# Editing an antibody Fv against a DUF1492 domain-containing protein

The target is a DUF1492 domain-containing protein: MTLTEISRYFHLNETIQKNREALKFLRERAEPAAPSLNGMPHASGVKDSTGRLAVEIADMDARITYLEEQAEQERDKAVAFCATIQDARLYLIFRLRFVRCLTWAEVADLLGDYYTEEGVCRMAYNYLAKTEKEKPTAQSA

The starting Fv, numbered sequentially along each chain: VH: QVQLVQSGAEVKKPGASVKVSCKAFGYIFIDYDIHWVRQAPGQGLEWVGWIDPLVGLTRYAQKFQGRVTMTRDTSISTAYMELSRLRSDDTAVYYCAREKSGSKSGLDSWGQGTMVTVSS VL: DIQMTQSPSSVSASVGDRVTIACQASQYIYRKLNWYQQRPGKAPQLLIYKASRLQSGVPSRFSGSGSGTDFTLTINSLQPEDFATYYCQQSEGKSYTFGGGTKLEIK

In silico complex, binder last:
């Protein structure tokens, strides 16, 4: 398991959030006009732009659905890797970072005063490097 | 087999507190959030709040802020909900239910419910 | 809080009928809508999550559709065990909320 692989769920969540914010923006542009403070509603002649926005909204919604499906699969992979970690402290660090998607600062804060952001990050990276070196030469069947 | 087993029925007077337990079986307790949902007699379902058992983070419905406390003991895979300053309209069945953390995949296993009766 | 409006509040139907139950959110919830079945005296059970995904062990006669604010639960070819109360629930907001329920009764 590499850092890139175990981080996929974390980064997918960031991408999903960005796409959800973009969809929210598109939906706000597509909403029927409400009376303004000066009492002027939007004109009814926006049907073509409304149709294009409806297609864009549908496309973005489908993209978010796809990303959420990929995120579920990557979450399951991250959880399965965490289950192989025998050291309780490393298990907790990996779960907080890669399954709960916390920042390294948040992980350190939750572990208590003896942990620093750099320290927990280094512990995780060192473990991943160790497990890559210890991979069996014969692939597991 | 996944199972959530709750503590037994409680009868309380107004102003008292109640603490309901929910013991988890058959799965990794810290992988799932525990939600609490109540149902007054003849009424619908009402969400009370949830706890993330890994770190003990909680969120409560606004209606229960200041009266509810959710805790857990990971060593015995048990979640708790304590509701204080009980009123007669707190009379309900209280359910615990789990949801896979971070997935929004629904409350996929429920406890049997705990009847809490508040009467003078 | 996001309000969930469920309709109808009750419906009478016969075995073999097709029934549709509607749920409307007061805000955009994407596909973060779940459906539950509750039999009398029992805890609710998850039927459908993320608007349209069938929970493991749930019969294929149940289906869900919709996104955004308008959602439906459809039960094709009702069976005797389907007479229960059905709830929708949103998971987009900070607080989860349920619809008021739809009681499905034998005609």
């Amino acid at each position: 398991m590499t850092l890139t692989e175990i981080s996929r769920y974390f980064h997918l969540n960031e991408t999903i959030q960005k796409n959800r914010e973009a969809l929210k923006f598109l939906r706000e542009r597509a909403e029927p006009a409400a009376p303004s403070l000066n009492g002027m509603p939007h004109a009814s002649g926006v049907k073509d732009s409304t149709g294009r926005l409806a297609v864009e909204i549908a496309d973005m919604d489908a993209r978010i659905t796809y990303l959420e499906e990929q995120a579920e699969q990557e979450r399951d992979k991250a959880v399965a890797f965490c289950a192989t970690i025998q050291d309780a402290r490393l298990y907790l660090i990996f779960r907080l970072r890669f399954v709960r998607c916390l920042t390294w600062a948040e992980v350190a804060d939750l572990l208590g005063d003896y942990y620093t952001e750099e320290g927990v990050c280094r512990m995780a990276y060192n473990y991943l490097a160790k497990t890559e070196k210890e991979k069996p030469t014969a692939q597991s069947a | 087999q996944v199972q959530l087993v709750q503590s037994g029925a409680e009868v309380k007077k107004p102003g008292a507190s109640v603490k309901v337990s929910c013991k988890a079986f058959g799965y990794i307790f810290i992988d799932y959030d525990i939600h609490w949902v109540r149902q007054a007699p003849g009424q619908g379902l009402e969400w009370v709040g949830w706890i993330d058992p890994l770190v003990g983070l909680t969120r409560y419905a606004q209606k229960f802020q200041g009266r509810v406390t959710m805790t857990r003991d990971t060593s015995i895979s048990t979640a708790y909900m304590e509701l204080s300053r009980l009123r007669s309209d707190d009379t309900a069945v209280y359910y615990c239910a789990r949801e896979k953390s971070g997935s929004k995949s629904g409350l996929d296993s429920w406890g049997q419910g705990t009847m809490v009766t508040v009467s003078s | 809080d996001i309000q969930m409006t469920q309709s109808p509040s009750s419906v009478s139907a016969s075995v073999g009928d097709r029934v549709t139950i509607a749920c409307q959110a007061s805000q955009y919830i994407y596909r973060k809508l779940n459906w539950y079945q509750q039999r009398p005296g029992k805890a609710p059970q998850l039927l459908i999550y993320k608007a349209s995904r069938l929970q493991s062990g749930v019969p294929s006669r149940f289906s869900g559709s919709g996104s955004g604010t308008d959602f439906t639960l459809t039960i094709n070819s009702l069976q005797p065990e389907d007479f229960a109360t059905y709830y929708c629930q949103q998971s987009e907001g900070k607080s989860y909320t349920f619809g008021g329920g739809t009681k499905l009764e034998i005609k």

All structures and changes in binding described here are computed by a prediction model rather than measured experimentally.

## 1. Heavy-chain S101D

The CDR-H3 edit S101D is predicted to improve binding. The model cannot place the starting antibody reliably, but heavy-chain D101 forms salt bridges with target R75, R95 and R100, packs against R100 and makes a backbone hydrogen bond to R75. A carboxylate plausibly anchors the loop among these arginines as neutral serine cannot. This design becomes the current lead.

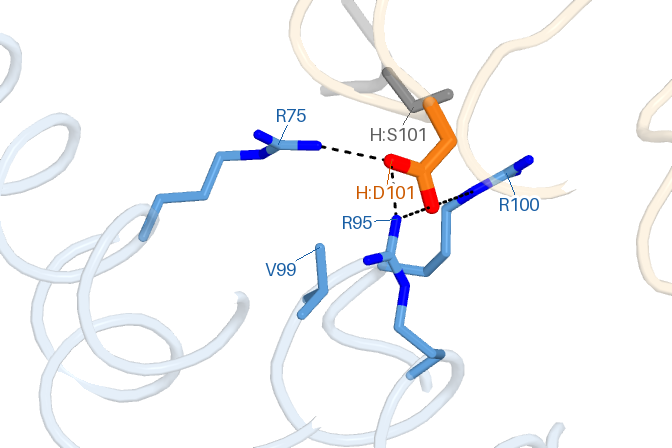
Heavy-chain S101D, with the old side chain gray, the new one orange, and target R75, R95, V99 and R100 blue. These views use one predicted model apiece and draw its polar contacts as dashes; the text goes by what most predictions agree on, which may be fewer bonds.

## 2. Light-chain R53W

With R53W in CDR-L2, predicted affinity falls. The arginine forms salt bridges with target E69 and E72, whereas the tryptophan variant has no dependable placement. A bulky neutral ring probably cannot replace a positive charge beside these glutamates. The edit is dropped.

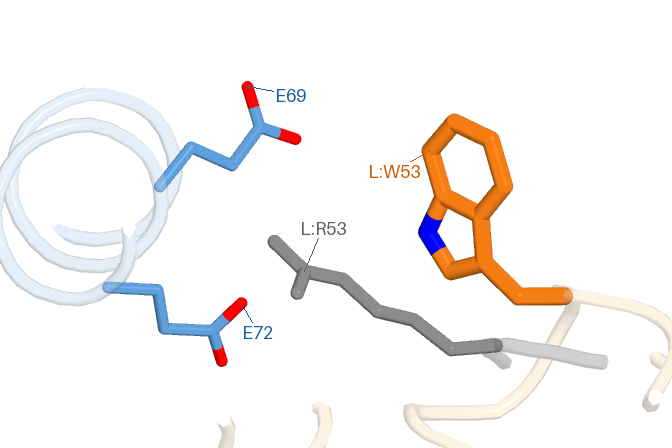
Light-chain R53W beside target E69 and E72.

## 3. Heavy-chain D101G, G102N and K104R

Together, the CDR-H3 edits D101G, G102N and K104R give a poorer predicted binder and are not kept. Glycine retains the backbone hydrogen bond to target R75 but loses the aspartate's salt bridges, and heavy-chain D31 loses its hydrogen bond to target Y91. Heavy-chain position 102 trades a marginal contact with target R100 for a backbone hydrogen bond to Y9, while position 104 makes no lasting contact either way. The lost charge is a likely cause, though it is not isolated.

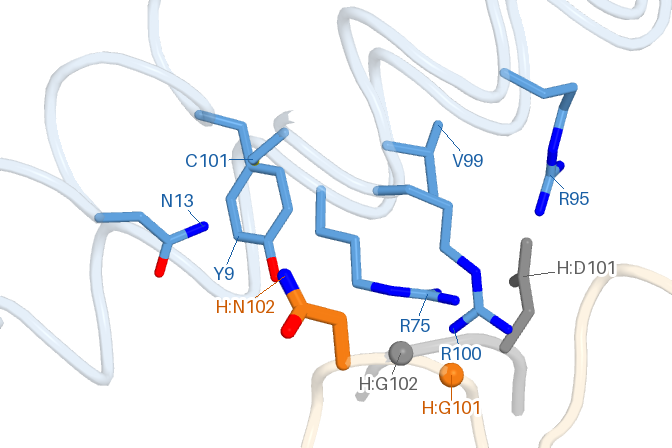
Heavy-chain D101G and G102N with target Y9, N13, R75, R95, V99, R100 and C101.

## 4. Heavy-chain I30W and V55I

The pairing of I30W in CDR-H1 with V55I in CDR-H2 is predicted to be tolerated, with little net change. Tryptophan keeps the packing against target Y91 and adds a hydrogen bond to it, while heavy-chain position 55 shifts from target L92 to L110. The added bulk brings no evident benefit, and the current lead stands.

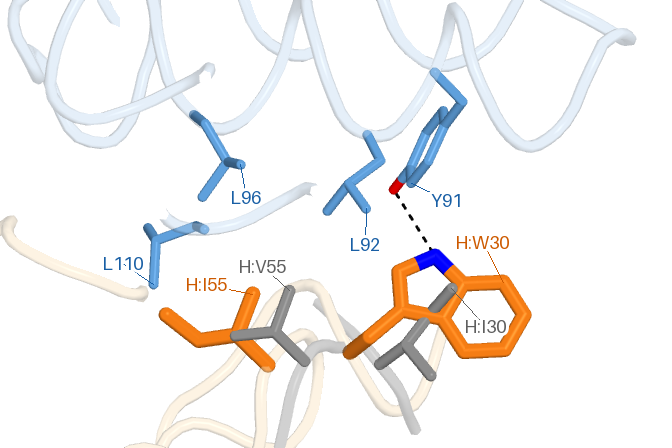
Heavy-chain I30W and V55I near target Y91, L92, L96 and L110.

## 5. Light-chain Y30G and R53L

Combining Y30G in CDR-L1 with R53L in CDR-L2 is predicted to be severely damaging. In the current lead, the tyrosine rests against target R20 and the arginine pairs with E69 and E72. With both replaced, the model finds no convincing arrangement. Losing the charge probably matters, as in trial 2, but the tyrosine's share cannot be separated. Both edits are discarded.

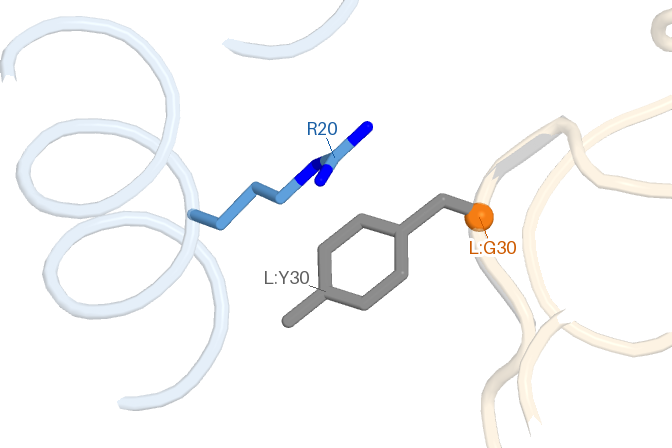
Light-chain Y30G beside target R20, overlaid on the earlier design's pose.

## 6. Heavy-chain D31G and light-chain Y28E

Predicted affinity rises with D31G in CDR-H1 and Y28E in CDR-L1, and both are carried forward. Light-chain Y28 packs against target L23 and R27; the glutamate instead lies against K24 and forms a salt bridge with R27, which also gains a hydrogen bond from light-chain S67. Heavy-chain G102 gains a backbone hydrogen bond to target Y9.

Meanwhile, D31G removes a hydrogen bond to target Y91 and a salt bridge with R95, and light-chain R53 parts from target E69. The gains around R27 may outweigh these losses, but neither edit can be credited alone.

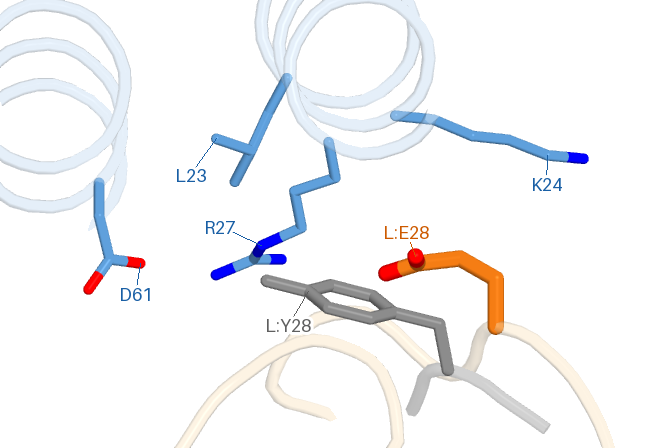
Light-chain Y28E with target L23, K24, R27 and D61.

## 7. Heavy-chain D52Y

In CDR-H2, D52Y is predicted to be advantageous and joins the current lead. The aspartate's salt bridge with target R100 gives way to tyrosine packing against L96 and R100, and heavy-chain D33 now pairs with that arginine. Light-chain Y49 gains a hydrogen bond to target E72, while heavy-chain G102 loses its bond to target Y9. The ring seems to add nonpolar contact without leaving the charge of R100 unanswered.

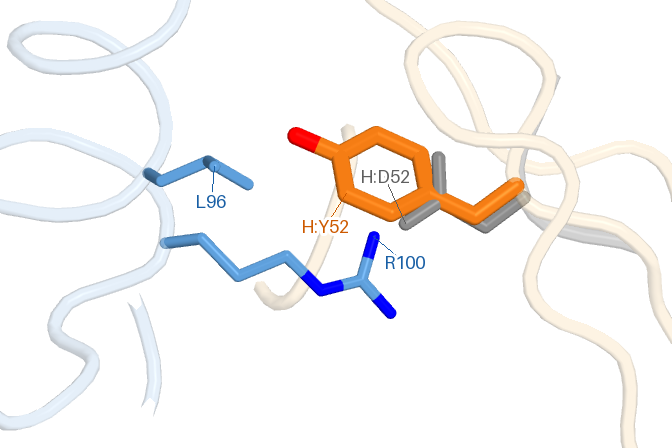
Heavy-chain D52Y beside target L96 and R100.

## 8. Heavy-chain I30T

The CDR-H1 edit I30T leaves predicted affinity about the same and is not adopted. Isoleucine packs against target Y91, whereas the smaller, polar threonine only grazes Y91 and R95. Together with trial 4, this suggests that little depends on this side chain.

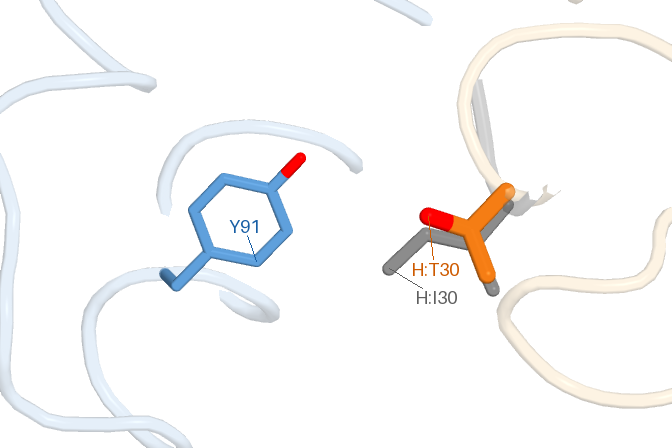
Heavy-chain I30T near target Y91.

## 9. Light-chain R31L

R31L, in CDR-L1, is predicted to impair binding, so the current lead is unchanged. A salt bridge with target D61 is exchanged for packing against T65. Elsewhere, heavy-chain D101 switches a salt bridge from target R75 to R100, heavy-chain G102 regains target Y9, and heavy-chain K100 pairs with target E72 as light-chain Y49 releases it. Leucine's inability to bond with D61 may explain the decline, although these wider shifts cloud the interpretation.

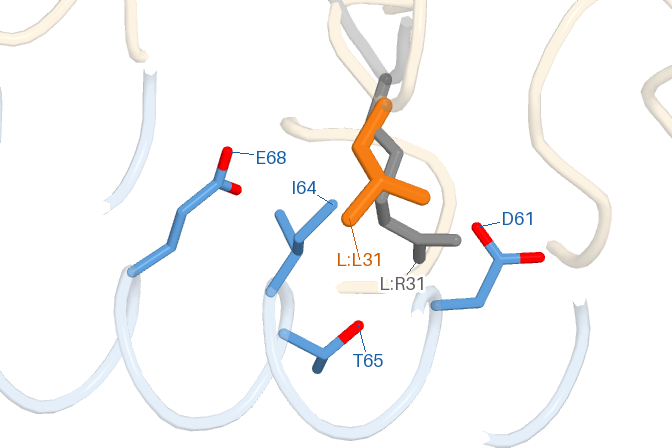
Light-chain R31L with target D61, I64, T65 and E68.

## 10. Heavy-chain W50Q, Y52E and D101E

A design with W50Q and Y52E in CDR-H2 and D101E in CDR-H3 is less likely to bind, by the model, and is set aside. Heavy-chain position 50 loses a faint contact with target R100. Both glutamates form salt bridges with R100, but heavy-chain E52 lacks the tyrosine's packing against target L96, and heavy-chain E101 keeps the salt bridge with target R95 while losing that with R75. Heavy-chain K100 also approaches the like-charged R75. Extra charge pairing at R100 apparently fails to offset these changes, whose individual effects are unknown.

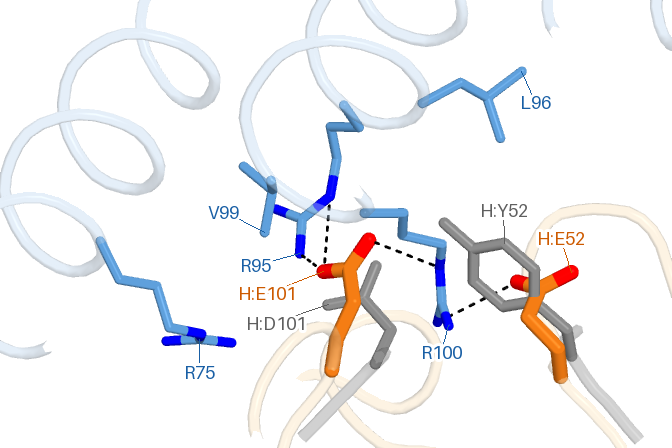
Heavy-chain D101E and Y52E with target R75, R95, L96, V99 and R100.

## 11. Heavy-chain L54R

Predicted affinity falls sharply with L54R in CDR-H2. Leucine packs against target L92 and R95, and the arginine variant cannot be positioned with confidence. The edit probably spoils a nonpolar contact while bringing a positive charge close to R95. Leucine stays.

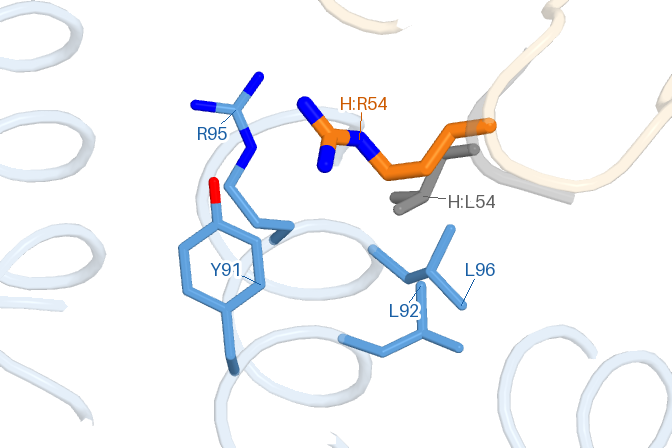
Heavy-chain L54R among target Y91, L92, R95 and L96.

## 12. Heavy-chain D33E

The CDR-H1 edit D33E yields a far poorer predicted binder and is rejected. Either acid forms a salt bridge with target R100. However, heavy-chain Y52 loses its packing against target L96, and target E72 exchanges a hydrogen bond from light-chain Y49 for a salt bridge with light-chain K50. The longer side chain may disturb the neighboring fit, but the contacts do not fully explain so large a decline.

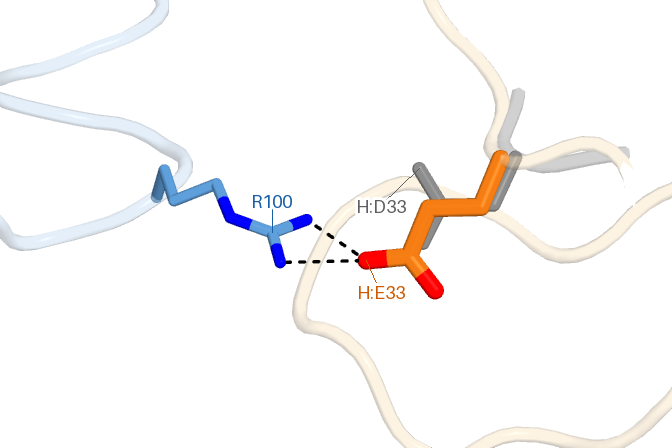
Heavy-chain D33E beside target R100.

## 13. Heavy-chain Y52D and D101L

Y52D in CDR-H2 and D101L in CDR-H3 are together predicted to impair binding greatly, and neither is kept. They remove the ring that lies against target L96 and R100 and the carboxylate that pairs with R75 and R95, and no reliable complex emerges. Because Y52D is a reversion, this variant differs from the trial 6 design only by D101L. That comparison implicates leucine, presumably a poor partner for clustered arginines.

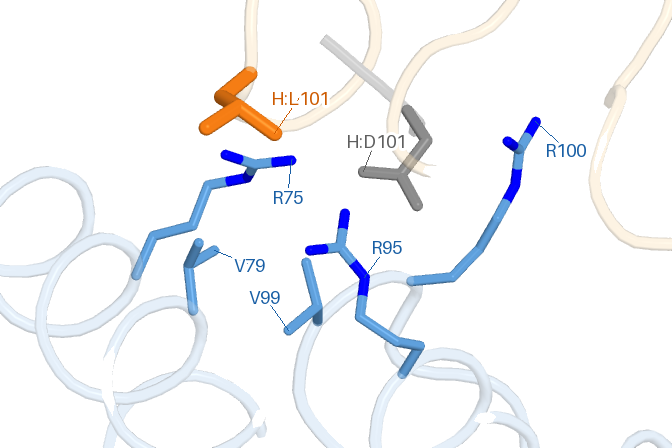
Heavy-chain D101L overlaid on the earlier design's pose, with target R75, V79, R95, V99 and R100.

## 14. Heavy-chain I30L, light-chain R31H and Y49N

With I30L in CDR-H1, R31H in CDR-L1 and Y49N in the light-chain framework, the design is a better predicted binder and becomes the current lead. Histidine replaces the salt bridge to target D61 with a hydrogen bond and packs against D61 and I64. The other edits give up packing against target Y91 and a hydrogen bond to E72, with no stable replacements. Histidine's mix of polarity and ring packing is a plausible source of the gain, but it is not tested alone.

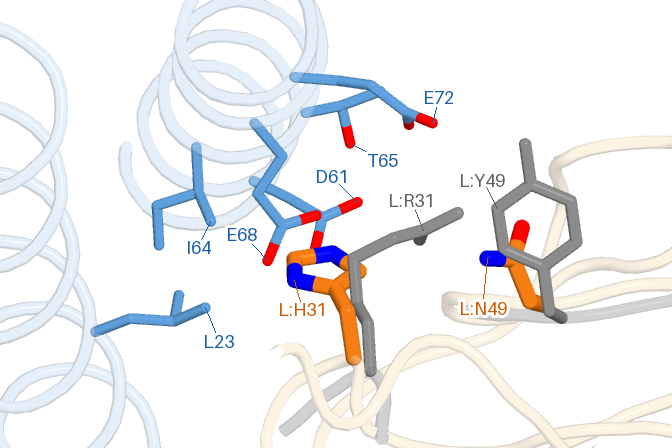
Light-chain R31H and Y49N with target L23, D61, I64, T65, E68 and E72.

## 15. Heavy-chain D101W and light-chain H31R

D101W in CDR-H3 and H31R in CDR-L1 make the design much less likely to bind, by the model, and are not retained. Without the aspartate's salt bridges to target R75 and R95 and the histidine's contacts with D61 and I64, the antibody's placement becomes uncertain. Earlier leads dock with light-chain R31, so the large, uncharged tryptophan is the likelier cause.

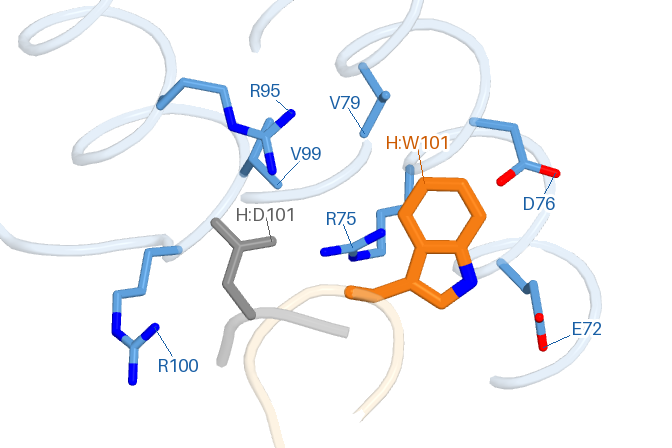
Heavy-chain D101W overlaid on the earlier design's pose, with target E72, R75, D76, V79, R95, V99 and R100.

## What the predictions favor

The best design overall comes from trial 14. It carries heavy-chain I30L, D31G, D52Y and S101D and light-chain Y28E, R31H and Y49N. Its interface is modelled confidently, and it is a far better predicted binder than the starting Fv.

Its sequence is: VH: QVQLVQSGAEVKKPGASVKVSCKAFGYIFLGYDIHWVRQAPGQGLEWVGWIYPLVGLTRYAQKFQGRVTMTRDTSISTAYMELSRLRSDDTAVYYCAREKDGSKSGLDSWGQGTMVTVSS VL: DIQMTQSPSSVSASVGDRVTIACQASQEIYHKLNWYQQRPGKAPQLLINKASRLQSGVPSRFSGSGSGTDFTLTINSLQPEDFATYYCQQSEGKSYTFGGGTKLEIK

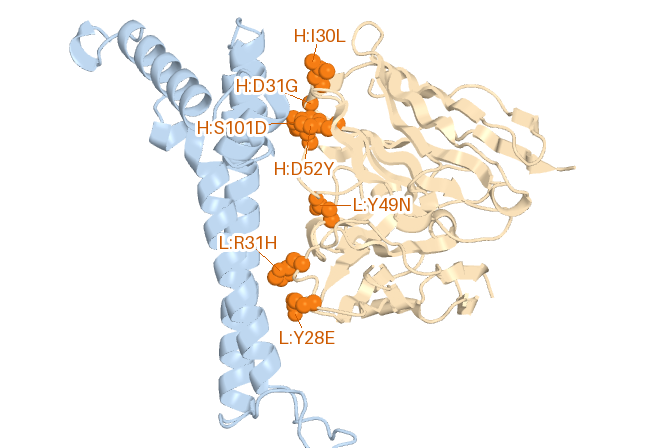
The final complex, with the target pale blue, the binder pale orange and side chains that differ from the start as orange spheres.

At the target's arginine cluster, the predictions favor short acidic side chains: heavy-chain D101 for target R75 and R95, and heavy-chain D33 for target R100. Beside these, they favor aromatic or aliphatic packing, with heavy-chain Y52, L54 and V55 covering the surface around target Y91, L92 and L96.

On the light chain, the favored pattern is an acid at position 28 for target R27, a base at 53 for target E72, and a polar side chain at 31 for target D61, with histidine also reaching I64. Light-chain Y30 rests against target R20, and light-chain S67 hydrogen-bonds to target R27 and D61, though neither is tested alone.

The predictions argue against hydrophobic residues at heavy-chain 101 or light-chain 53, leucine at light-chain 31, arginine at heavy-chain 54, and even the conservative lengthening of heavy-chain D33. Heavy-chain position 30 appears comparatively free to vary.